# Antibody Fv variants against a Bacillaceae DUF1797 family protein

Target, a DUF1797 family protein from Bacillaceae: MNQQEVKNILMNLQNKQYIESDITHTFSENNTAVFSVKYLKNDQTFEVIQIETNSLQRFDNVDSAVHCINNLIAK

Starting Fv, numbered sequentially along each chain: VH: QVQLQQSGAELVRPGTSVKMSCKAAGYTFTFYYMGWIKQRPGHGLEWIGDINPRTGKTNYNEKFKVKATLTADTSSVTAYMQLSSLTSEDSAIYYCTRILALLNIYWGQGTLVTVSA VL: DIVMTQSPSSLAMSVGQKVTLSCKSSQSLQSPYPSDNNLAWYQQKPGQSPKMLVYFASTRASGVPDRFIGSGSGTDFTLTISSVQAEDLADYFCQQFLQRPPTFGAGTKLELK

The predicted pose of the binder on its target:
Amino acid sequence: MNQQEVKNILMNLQNKQYIESDITHTFSENNTAVFSVKYLKNDQTFEVIQIETNSLQRFDNVDSAVHCINNLIAK
Amino acid sequence: QVQLQQSGAELVRPGTSVKMSCKAAGYTFTFYYMGWIKQRPGHGLEWIGDINPRTGKTNYNEKFKVKATLTADTSSVTAYMQLSSLTSEDSAIYYCTRILALLNIYWGQGTLVTVSA
Amino acid sequence: DIVMTQSPSSLAMSVGQKVTLSCKSSQSLQSPYPSDNNLAWYQQKPGQSPKMLVYFASTRASGVPDRFIGSGSGTDFTLTISSVQAEDLADYFCQQFLQRPPTFGAGTKLELK
Repeated sequence: MNQQEVKNILMNLQNKQYIESDITHTFSENNTAVFSVKYLKNDQTFEVIQIETNSLQRFDNVDSAVHCINNLIAK
Repeated sequence: QVQLQQSGAELVRPGTSVKMSCKAAGYTFTFYYMGWIKQRPGHGLEWIGDINPRTGKTNYNEKFKVKATLTADTSSVTAYMQLSSLTSEDSAIYYCTRILALLNIYWGQGTLVTVSA
Repeated sequence: DIVMTQSPSSLAMSVGQKVTLSCKSSQSLQSPYPSDNNLAWYQQKPGQSPKMLVYFASTRASGVPDRFIGSGSGTDFTLTISSVQAEDLADYFCQQFLQRPPTFGAGTKLELK
């Protein structure tokens, strides 16, 4: 998955409107889930979850989140 | 909806062992660590440890490393904690928690353990 | 281990009053990238399990009323309830989630006057 494809996915998360739940997208590699991204509309932040380490990072803009995700994919 | 259903209260004798369960529902079990928290009546909260249900890897608080054993069974979607060599100090409520980055986002209802001679 | 110190240990308030609870850590809870404060607040009503109210010092968890306001940075944090309701009477705990073992404050008991 390239950088523009990742950016398109994250921008789509920002644009969706769900009143009662946050939207999560899970990225997989070799049929194994590697990380998840959630957009918190009220805080205008992305939460990136690394599943293997159970770690969480949050970003207040799409480009920083894309950078984080591209580093996770490249590993 | 995320649910963590813990096993029922235990009344046990000193020197024995107890194994409690935490059945998960409403989320992908392997995406989150399961944590365990001890609370003595009228007192604070202590983290016992956590487990990655996908790999079985555990992390323990040094205070509980000999006392507690954490396991998880992905086929039954259930995490377990066993406490060994029970003493009165082990009488407490024990919670399982679904954790993310050491945050305790969802909590089970708790399992009361009473160690009585 | 990071020591979490809460004050006061208990507090009696009337419905509608503003309450501020204090939590101090023995070392900074600020992470370097992204820079954020790894502090959470929990509410525990009698006979119930704890419920997360706030994480990253100031982000309210889903479904938590706007009257719960987390603030602070580094080592000094507060939870403010802008207008206390009867259902807010509970024990309140802070927790650091910077490192293992995650550690909790001893709690503040909020009672109705």

All structures and binding changes described here are computed predictions, not laboratory measurements.

## 1. Light-chain Y33F/F56K

Light-chain Y33F/F56K is predicted to be deleterious against the starting design, our first template. In the template, light-chain Y33 (CDR-L1) rests against target F59, and light-chain F56 (CDR-L2) lies against target L56 and R58. The variant cannot be placed reliably, so its contacts are unknown. Lysine would remove a ring and bring positive charge near an arginine, but either substitution could be responsible.

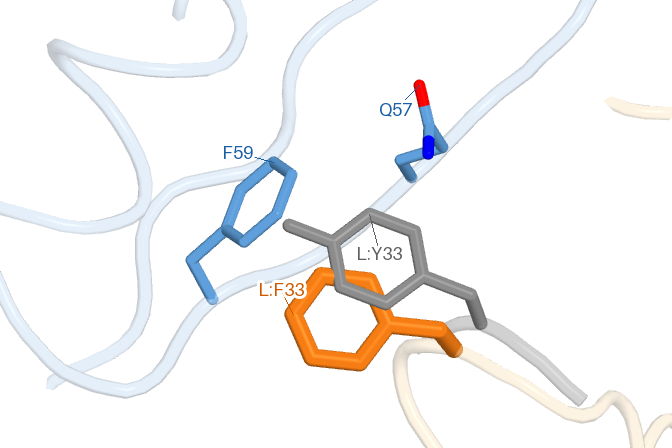
Light-chain Y33F near target Q57 and F59, overlaid on the template's pose, with the old side chain gray, the new one orange and target residues blue. The close-ups each come from a single predicted structure, whose polar contacts are dashed; the description keeps to bonds found in a majority of the models.

## 2. Heavy-chain T30L/Y33Q/L100Q and light-chain F56Q

Predicted affinity falls with heavy-chain T30L/Y33Q/L100Q plus light-chain F56Q. In the template's heavy chain, T30 only grazes target I51, but Y33 (CDR-H1) hydrogen-bonds to the target E52 backbone and contacts T53 and N54, while L100 (CDR-H3) nestles against target I49, N54 and L56. No dependable pose emerges. Three glutamines replace aromatic or aliphatic groups, plausibly sacrificing nonpolar packing.

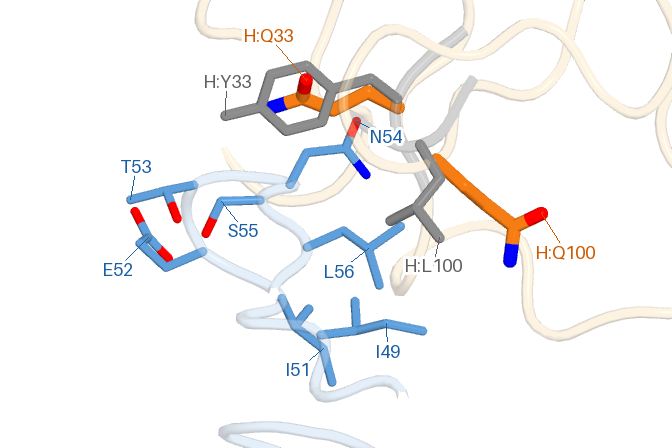
Heavy-chain L100Q and Y33Q, overlaid on the template's pose, beside target I49 and I51 through L56.

## 3. Heavy-chain R54N/A101L

Heavy-chain R54N/A101L underperforms in silico. In the template, heavy-chain R54 (CDR-H2) forms a salt bridge with target E52, and heavy-chain A101 (CDR-H3) uses its backbone to hydrogen-bond with target N54 while touching L56. Asparagine cannot form the salt bridge, and leucine may crowd the close backbone approach. With the variant's placement uncertain, both explanations remain inferences.

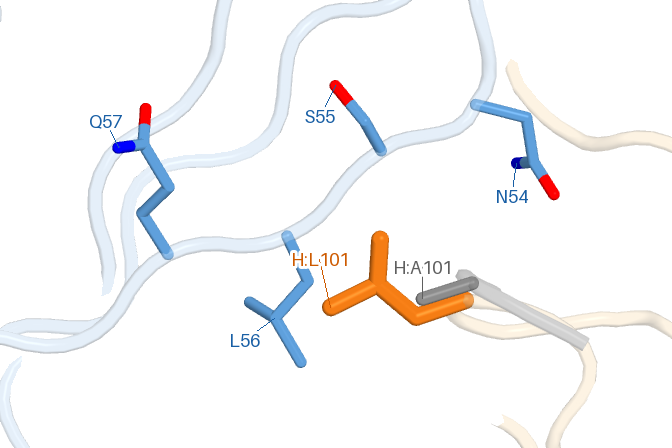
Heavy-chain A101L, overlaid on the template's pose, beside target N54 through Q57.

## 4. Light-chain F56T

Light-chain F56T alone gives a predicted loss. The template's phenylalanine spans target L56 and R58, both strand residues, and a flat ring suits a leucine and the long arginine side chain. The variant has no reliable pose, but threonine is probably too short to cover this surface. Losing the ring could also explain the lysine and glutamine variants here.

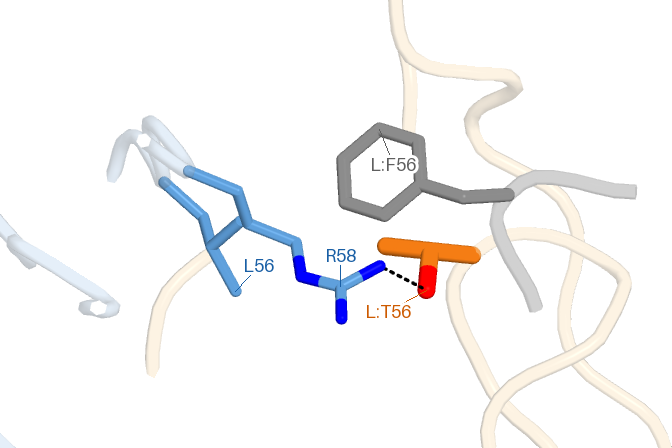
Light-chain F56T with target L56 and R58.

## 5. Heavy-chain A101S

Heavy-chain A101S is predicted to be beneficial and becomes the template. Serine keeps alanine's backbone-to-backbone hydrogen bond with target N54 and its contact with L56. It drops the other hydrogen bond to N54 but adds packing against target S55. A small polar side chain appears to fit snugly along this strand, so the gain may reflect fit more than hydrogen bonding.

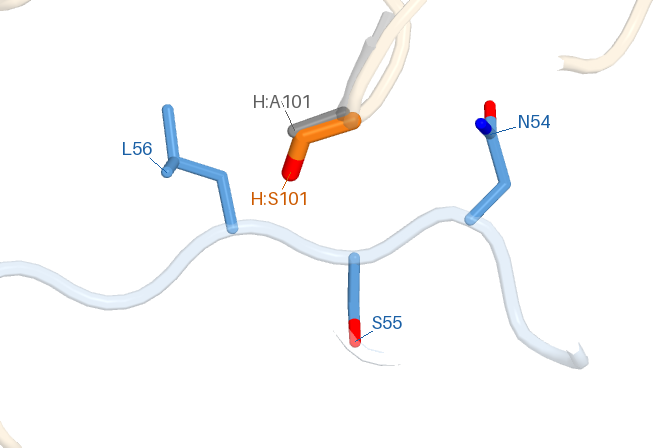
Heavy-chain A101S with target N54, S55 and L56.

## 6. Heavy-chain L100W and light-chain P34Y

Combining heavy-chain L100W with light-chain P34Y produces a large predicted loss. The template's leucine sits among target I49, N54 and L56, whereas the CDR-L1 proline now only skims target Q57 and R58. The variant's binding mode is unresolved. Tryptophan may be too bulky for the leucine's site, and removing proline could reshape the light-chain loop.

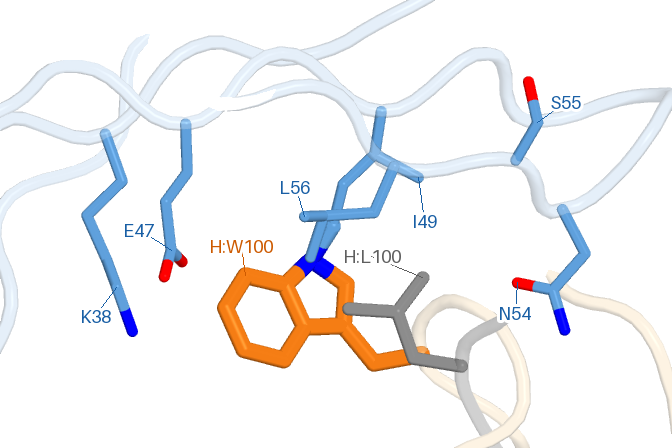
Heavy-chain L100W among target K38, E47, I49 and N54 through L56.

## 7. Heavy-chain Y32L and light-chain Y55F

With heavy-chain Y32L and light-chain Y55F, the Fv is less likely to bind, by the model. Heavy-chain Y32 (CDR-H1) makes only marginal contact with target I49 and N54, while light-chain Y55, a framework residue, hydrogen-bonds to target E47. Phenylalanine lacks the hydroxyl for that bond. This is a plausible cause, though the substitutions come together and yield no trustworthy pose.

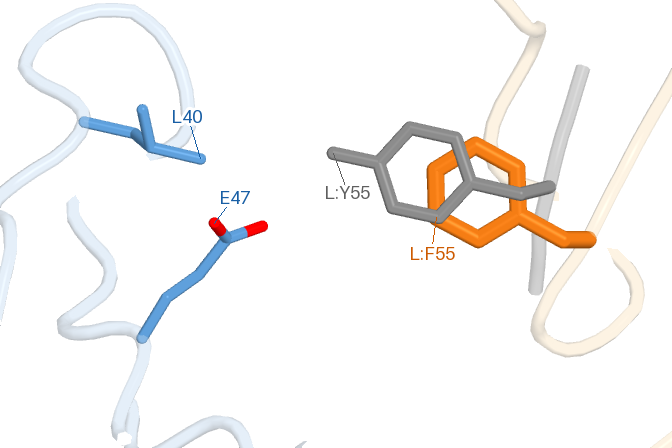
Light-chain Y55F with target L40 and E47.

## 8. Heavy-chain Y32K/L100H

Predicted affinity falls sharply for heavy-chain Y32K/L100H. Both template residues face target I49 and N54, the tyrosine loosely and the leucine closely, with the leucine also reaching target L56. The model cannot settle on a placement, but lysine and histidine would bring charged or polar groups to a largely nonpolar patch. Glutamine, tryptophan and histidine at heavy-chain 100 have all accompanied losses, though never alone.

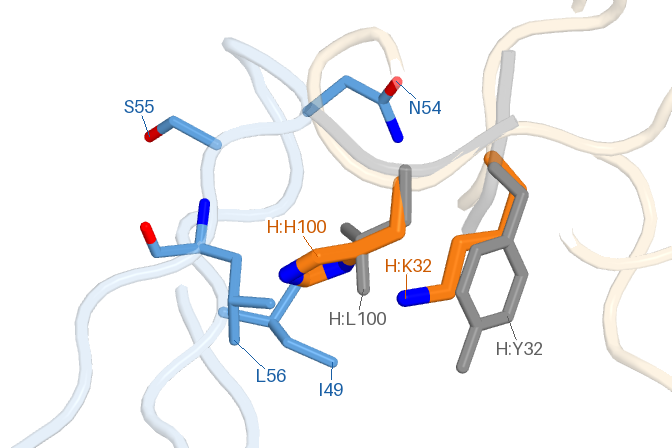
Heavy-chain L100H and Y32K, overlaid on the template's pose, with target I49 and N54 through L56.

## 9. Heavy-chain F31I/Y33Q

Heavy-chain F31I/Y33Q is predicted to be deleterious. It removes two CDR-H1 rings: F31, which lies against target T26, A33 and I51, and Y33, which covers target T53 and N54 and bonds to the E52 backbone. The new contacts are uncertain. Glutamine can donate a hydrogen bond but lacks tyrosine's broad face, which may matter here.

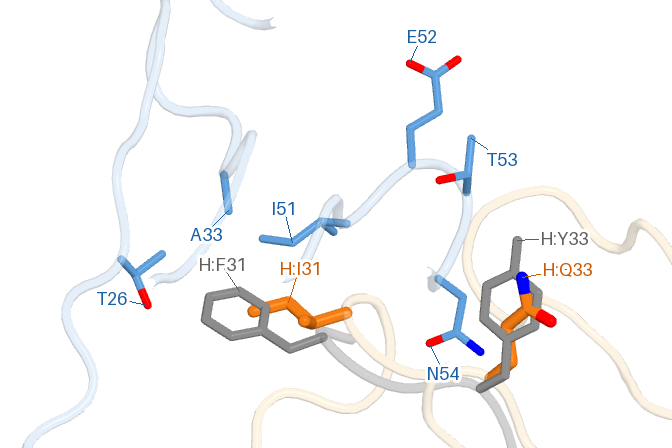
Heavy-chain Y33Q and F31I with target T26, A33 and I51 through N54.

## 10. Heavy-chain Y33N/R54N/S101A and light-chain P32N

A large predicted loss follows heavy-chain Y33N/R54N/S101A with light-chain P32N, and no credible pose remains. In this template, heavy-chain R54 only brushes target T32 and E52, and light-chain P32 has no persistent target contact. The likelier costs are losing the heavy-chain Y33 ring over target T53 and N54 and undoing the favorable serine beside target S55.

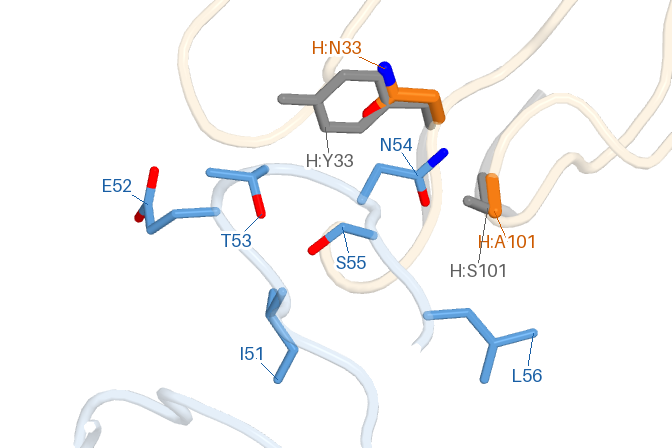
Heavy-chain S101A and Y33N along target I51 through L56.

## 11. Heavy-chain Y32F/Y33S

Heavy-chain Y32F/Y33S also underperforms in silico. The first substitution removes just a hydroxyl from a residue at the fringe of target I49 and N54. The second keeps a hydroxyl, but serine is probably too short to reach the target E52 backbone or cover T53 and N54. That seems the greater disruption, although the variant gives no firm pose to check.

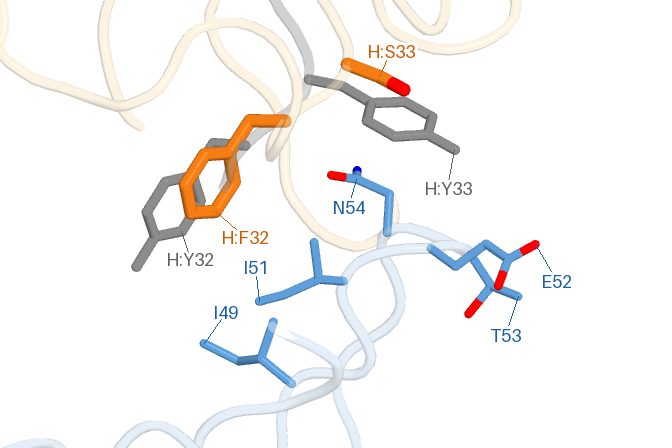
Heavy-chain Y33S and Y32F with target I49 and I51 through N54.

## 12. Heavy-chain T30D/Y33F/S101N and light-chain Y33S

Heavy-chain T30D/Y33F/S101N with light-chain Y33S brings a predicted gain, and all four substitutions enter the template. Heavy-chain F33 gives up tyrosine's hydrogen bond but lies against target E52, T53 and N54. Set beside the glutamine, asparagine and serine variants, this suggests that the ring matters more than the hydroxyl.

Heavy-chain N101 keeps serine's contacts and adds a hydrogen bond to the target L56 backbone, an interaction well suited to an amide beside a strand. Heavy-chain R54 also gains a bond to the target A33 backbone. Heavy-chain D30 and light-chain S33 remain peripheral, near target I51 and Q57 respectively. No single substitution can be credited.

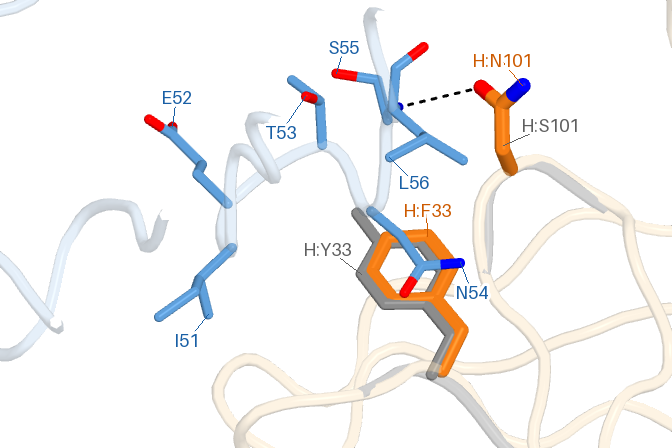
Heavy-chain Y33F and S101N along target I51 through L56.

## 13. Heavy-chain F31E and light-chain Y55R

Predicted affinity rises with heavy-chain F31E and light-chain Y55R, making this variant the template. At light-chain 55, the hydrogen bond to target E47 becomes a salt bridge, pairing opposite charges. Heavy-chain E31 retains contact with target I51 but loses T26 and A33. The salt bridge is the more obvious explanation, and the glutamate may be helpful or merely tolerated.

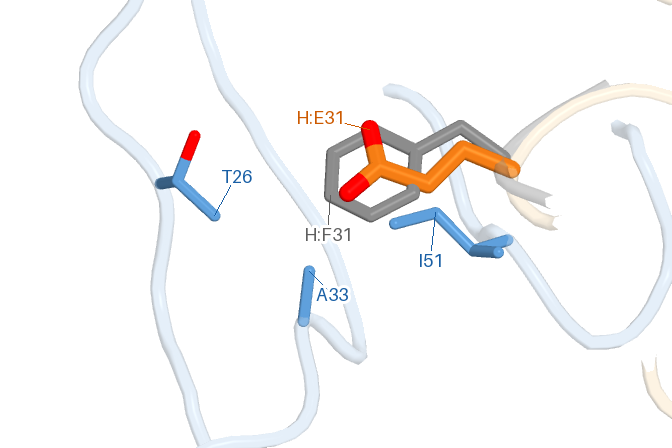
Heavy-chain F31E with target T26, A33 and I51.

## 14. Heavy-chain I99V/I105E

Heavy-chain I99V/I105E outperforms the template in silico and replaces it. The substituted CDR-H3 residues' own contacts do not explain this: V99 keeps isoleucine's backbone hydrogen bond to target N54, and position 105 has no lasting target contact before or after. Elsewhere, heavy-chain N52 gains a bond to the target E52 backbone, and the heavy-chain N101 backbone gains one to target N54. The loops may be settling differently.

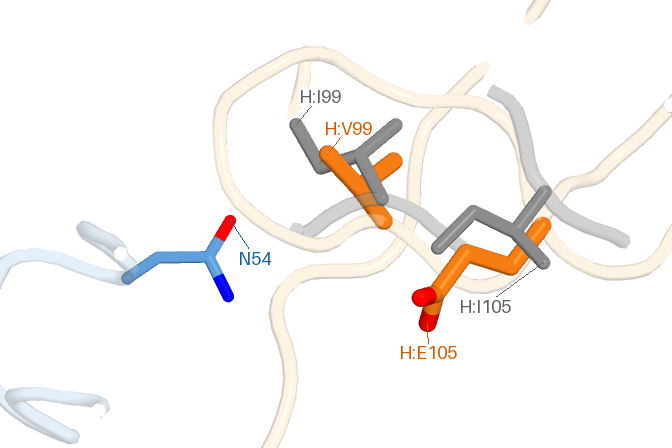
Heavy-chain I99V and I105E, shown with target N54.

## 15. Light-chain R55F

Light-chain R55F makes the Fv less likely to bind, by the model, so arginine stays. The salt bridge to target E47 gives way to a glancing contact, and heavy-chain N52 loses its bond to the target E52 backbone. Together with variant 7, this suggests that target E47 needs a polar partner. It does not isolate arginine's advantage over tyrosine.

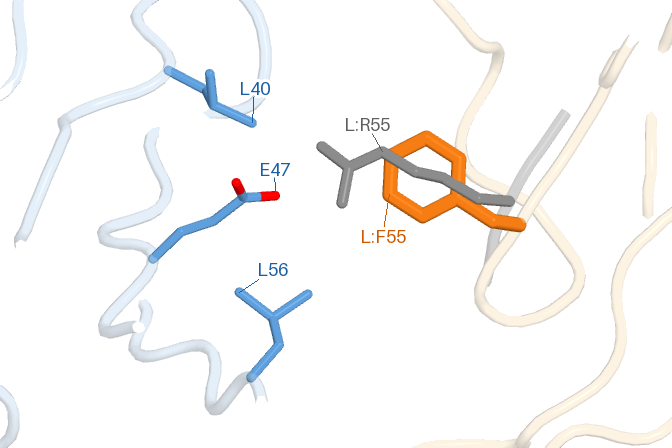
Light-chain R55F with target L40, E47 and L56.

## The resulting design

Variant 14 is the best overall, with a large predicted gain over the start and a moderately confident interface. It carries heavy-chain T30D/F31E/Y33F/I99V/A101N/I105E and light-chain Y33S/Y55R.

Its sequence: VH: QVQLQQSGAELVRPGTSVKMSCKAAGYTFDEYFMGWIKQRPGHGLEWIGDINPRTGKTNYNEKFKVKATLTADTSSVTAYMQLSSLTSEDSAIYYCTRVLNLLNEYWGQGTLVTVSA VL: DIVMTQSPSSLAMSVGQKVTLSCKSSQSLQSPSPSDNNLAWYQQKPGQSPKMLVRFASTRASGVPDRFIGSGSGTDFTLTISSVQAEDLADYFCQQFLQRPPTFGAGTKLELK

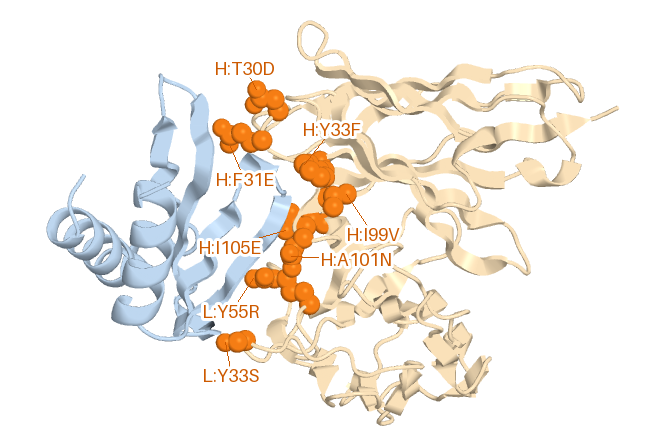
The whole final complex, with the target pale blue, the Fv pale orange and side chains that differ from the start as orange spheres.

## What this target wants from a binder

The predictions favor CDR-H3 lying closely along the target strand from N54 to L56. Heavy-chain 99 and 101 supply backbone hydrogen bonds, with a compact polar side chain, serine or asparagine, preferred at 101. Leucine at heavy-chain 100 suits the patch formed by target I49 and L56.

They also favor aromatic rings at heavy-chain 33, over target T53 and N54, and at light-chain 56, over target L56 and R58. Around these, light-chain R55 pairs with target E47, and light-chain D36 and T59 engage target R58. Heavy-chain N52 and R54 bond to the target backbone at E52 and A33, while heavy-chain E31 touches target I51. The roles of light-chain D36 and T59 and heavy-chain N52 rest on modelled contacts alone.

The predictions disfavor nonaromatic polar replacements for either ring, bulkier or polar residues at heavy-chain 100, and phenylalanine facing target E47. Only heavy-chain A101S and light-chain F56T and R55F were tested singly, so the other preferences are more tentative.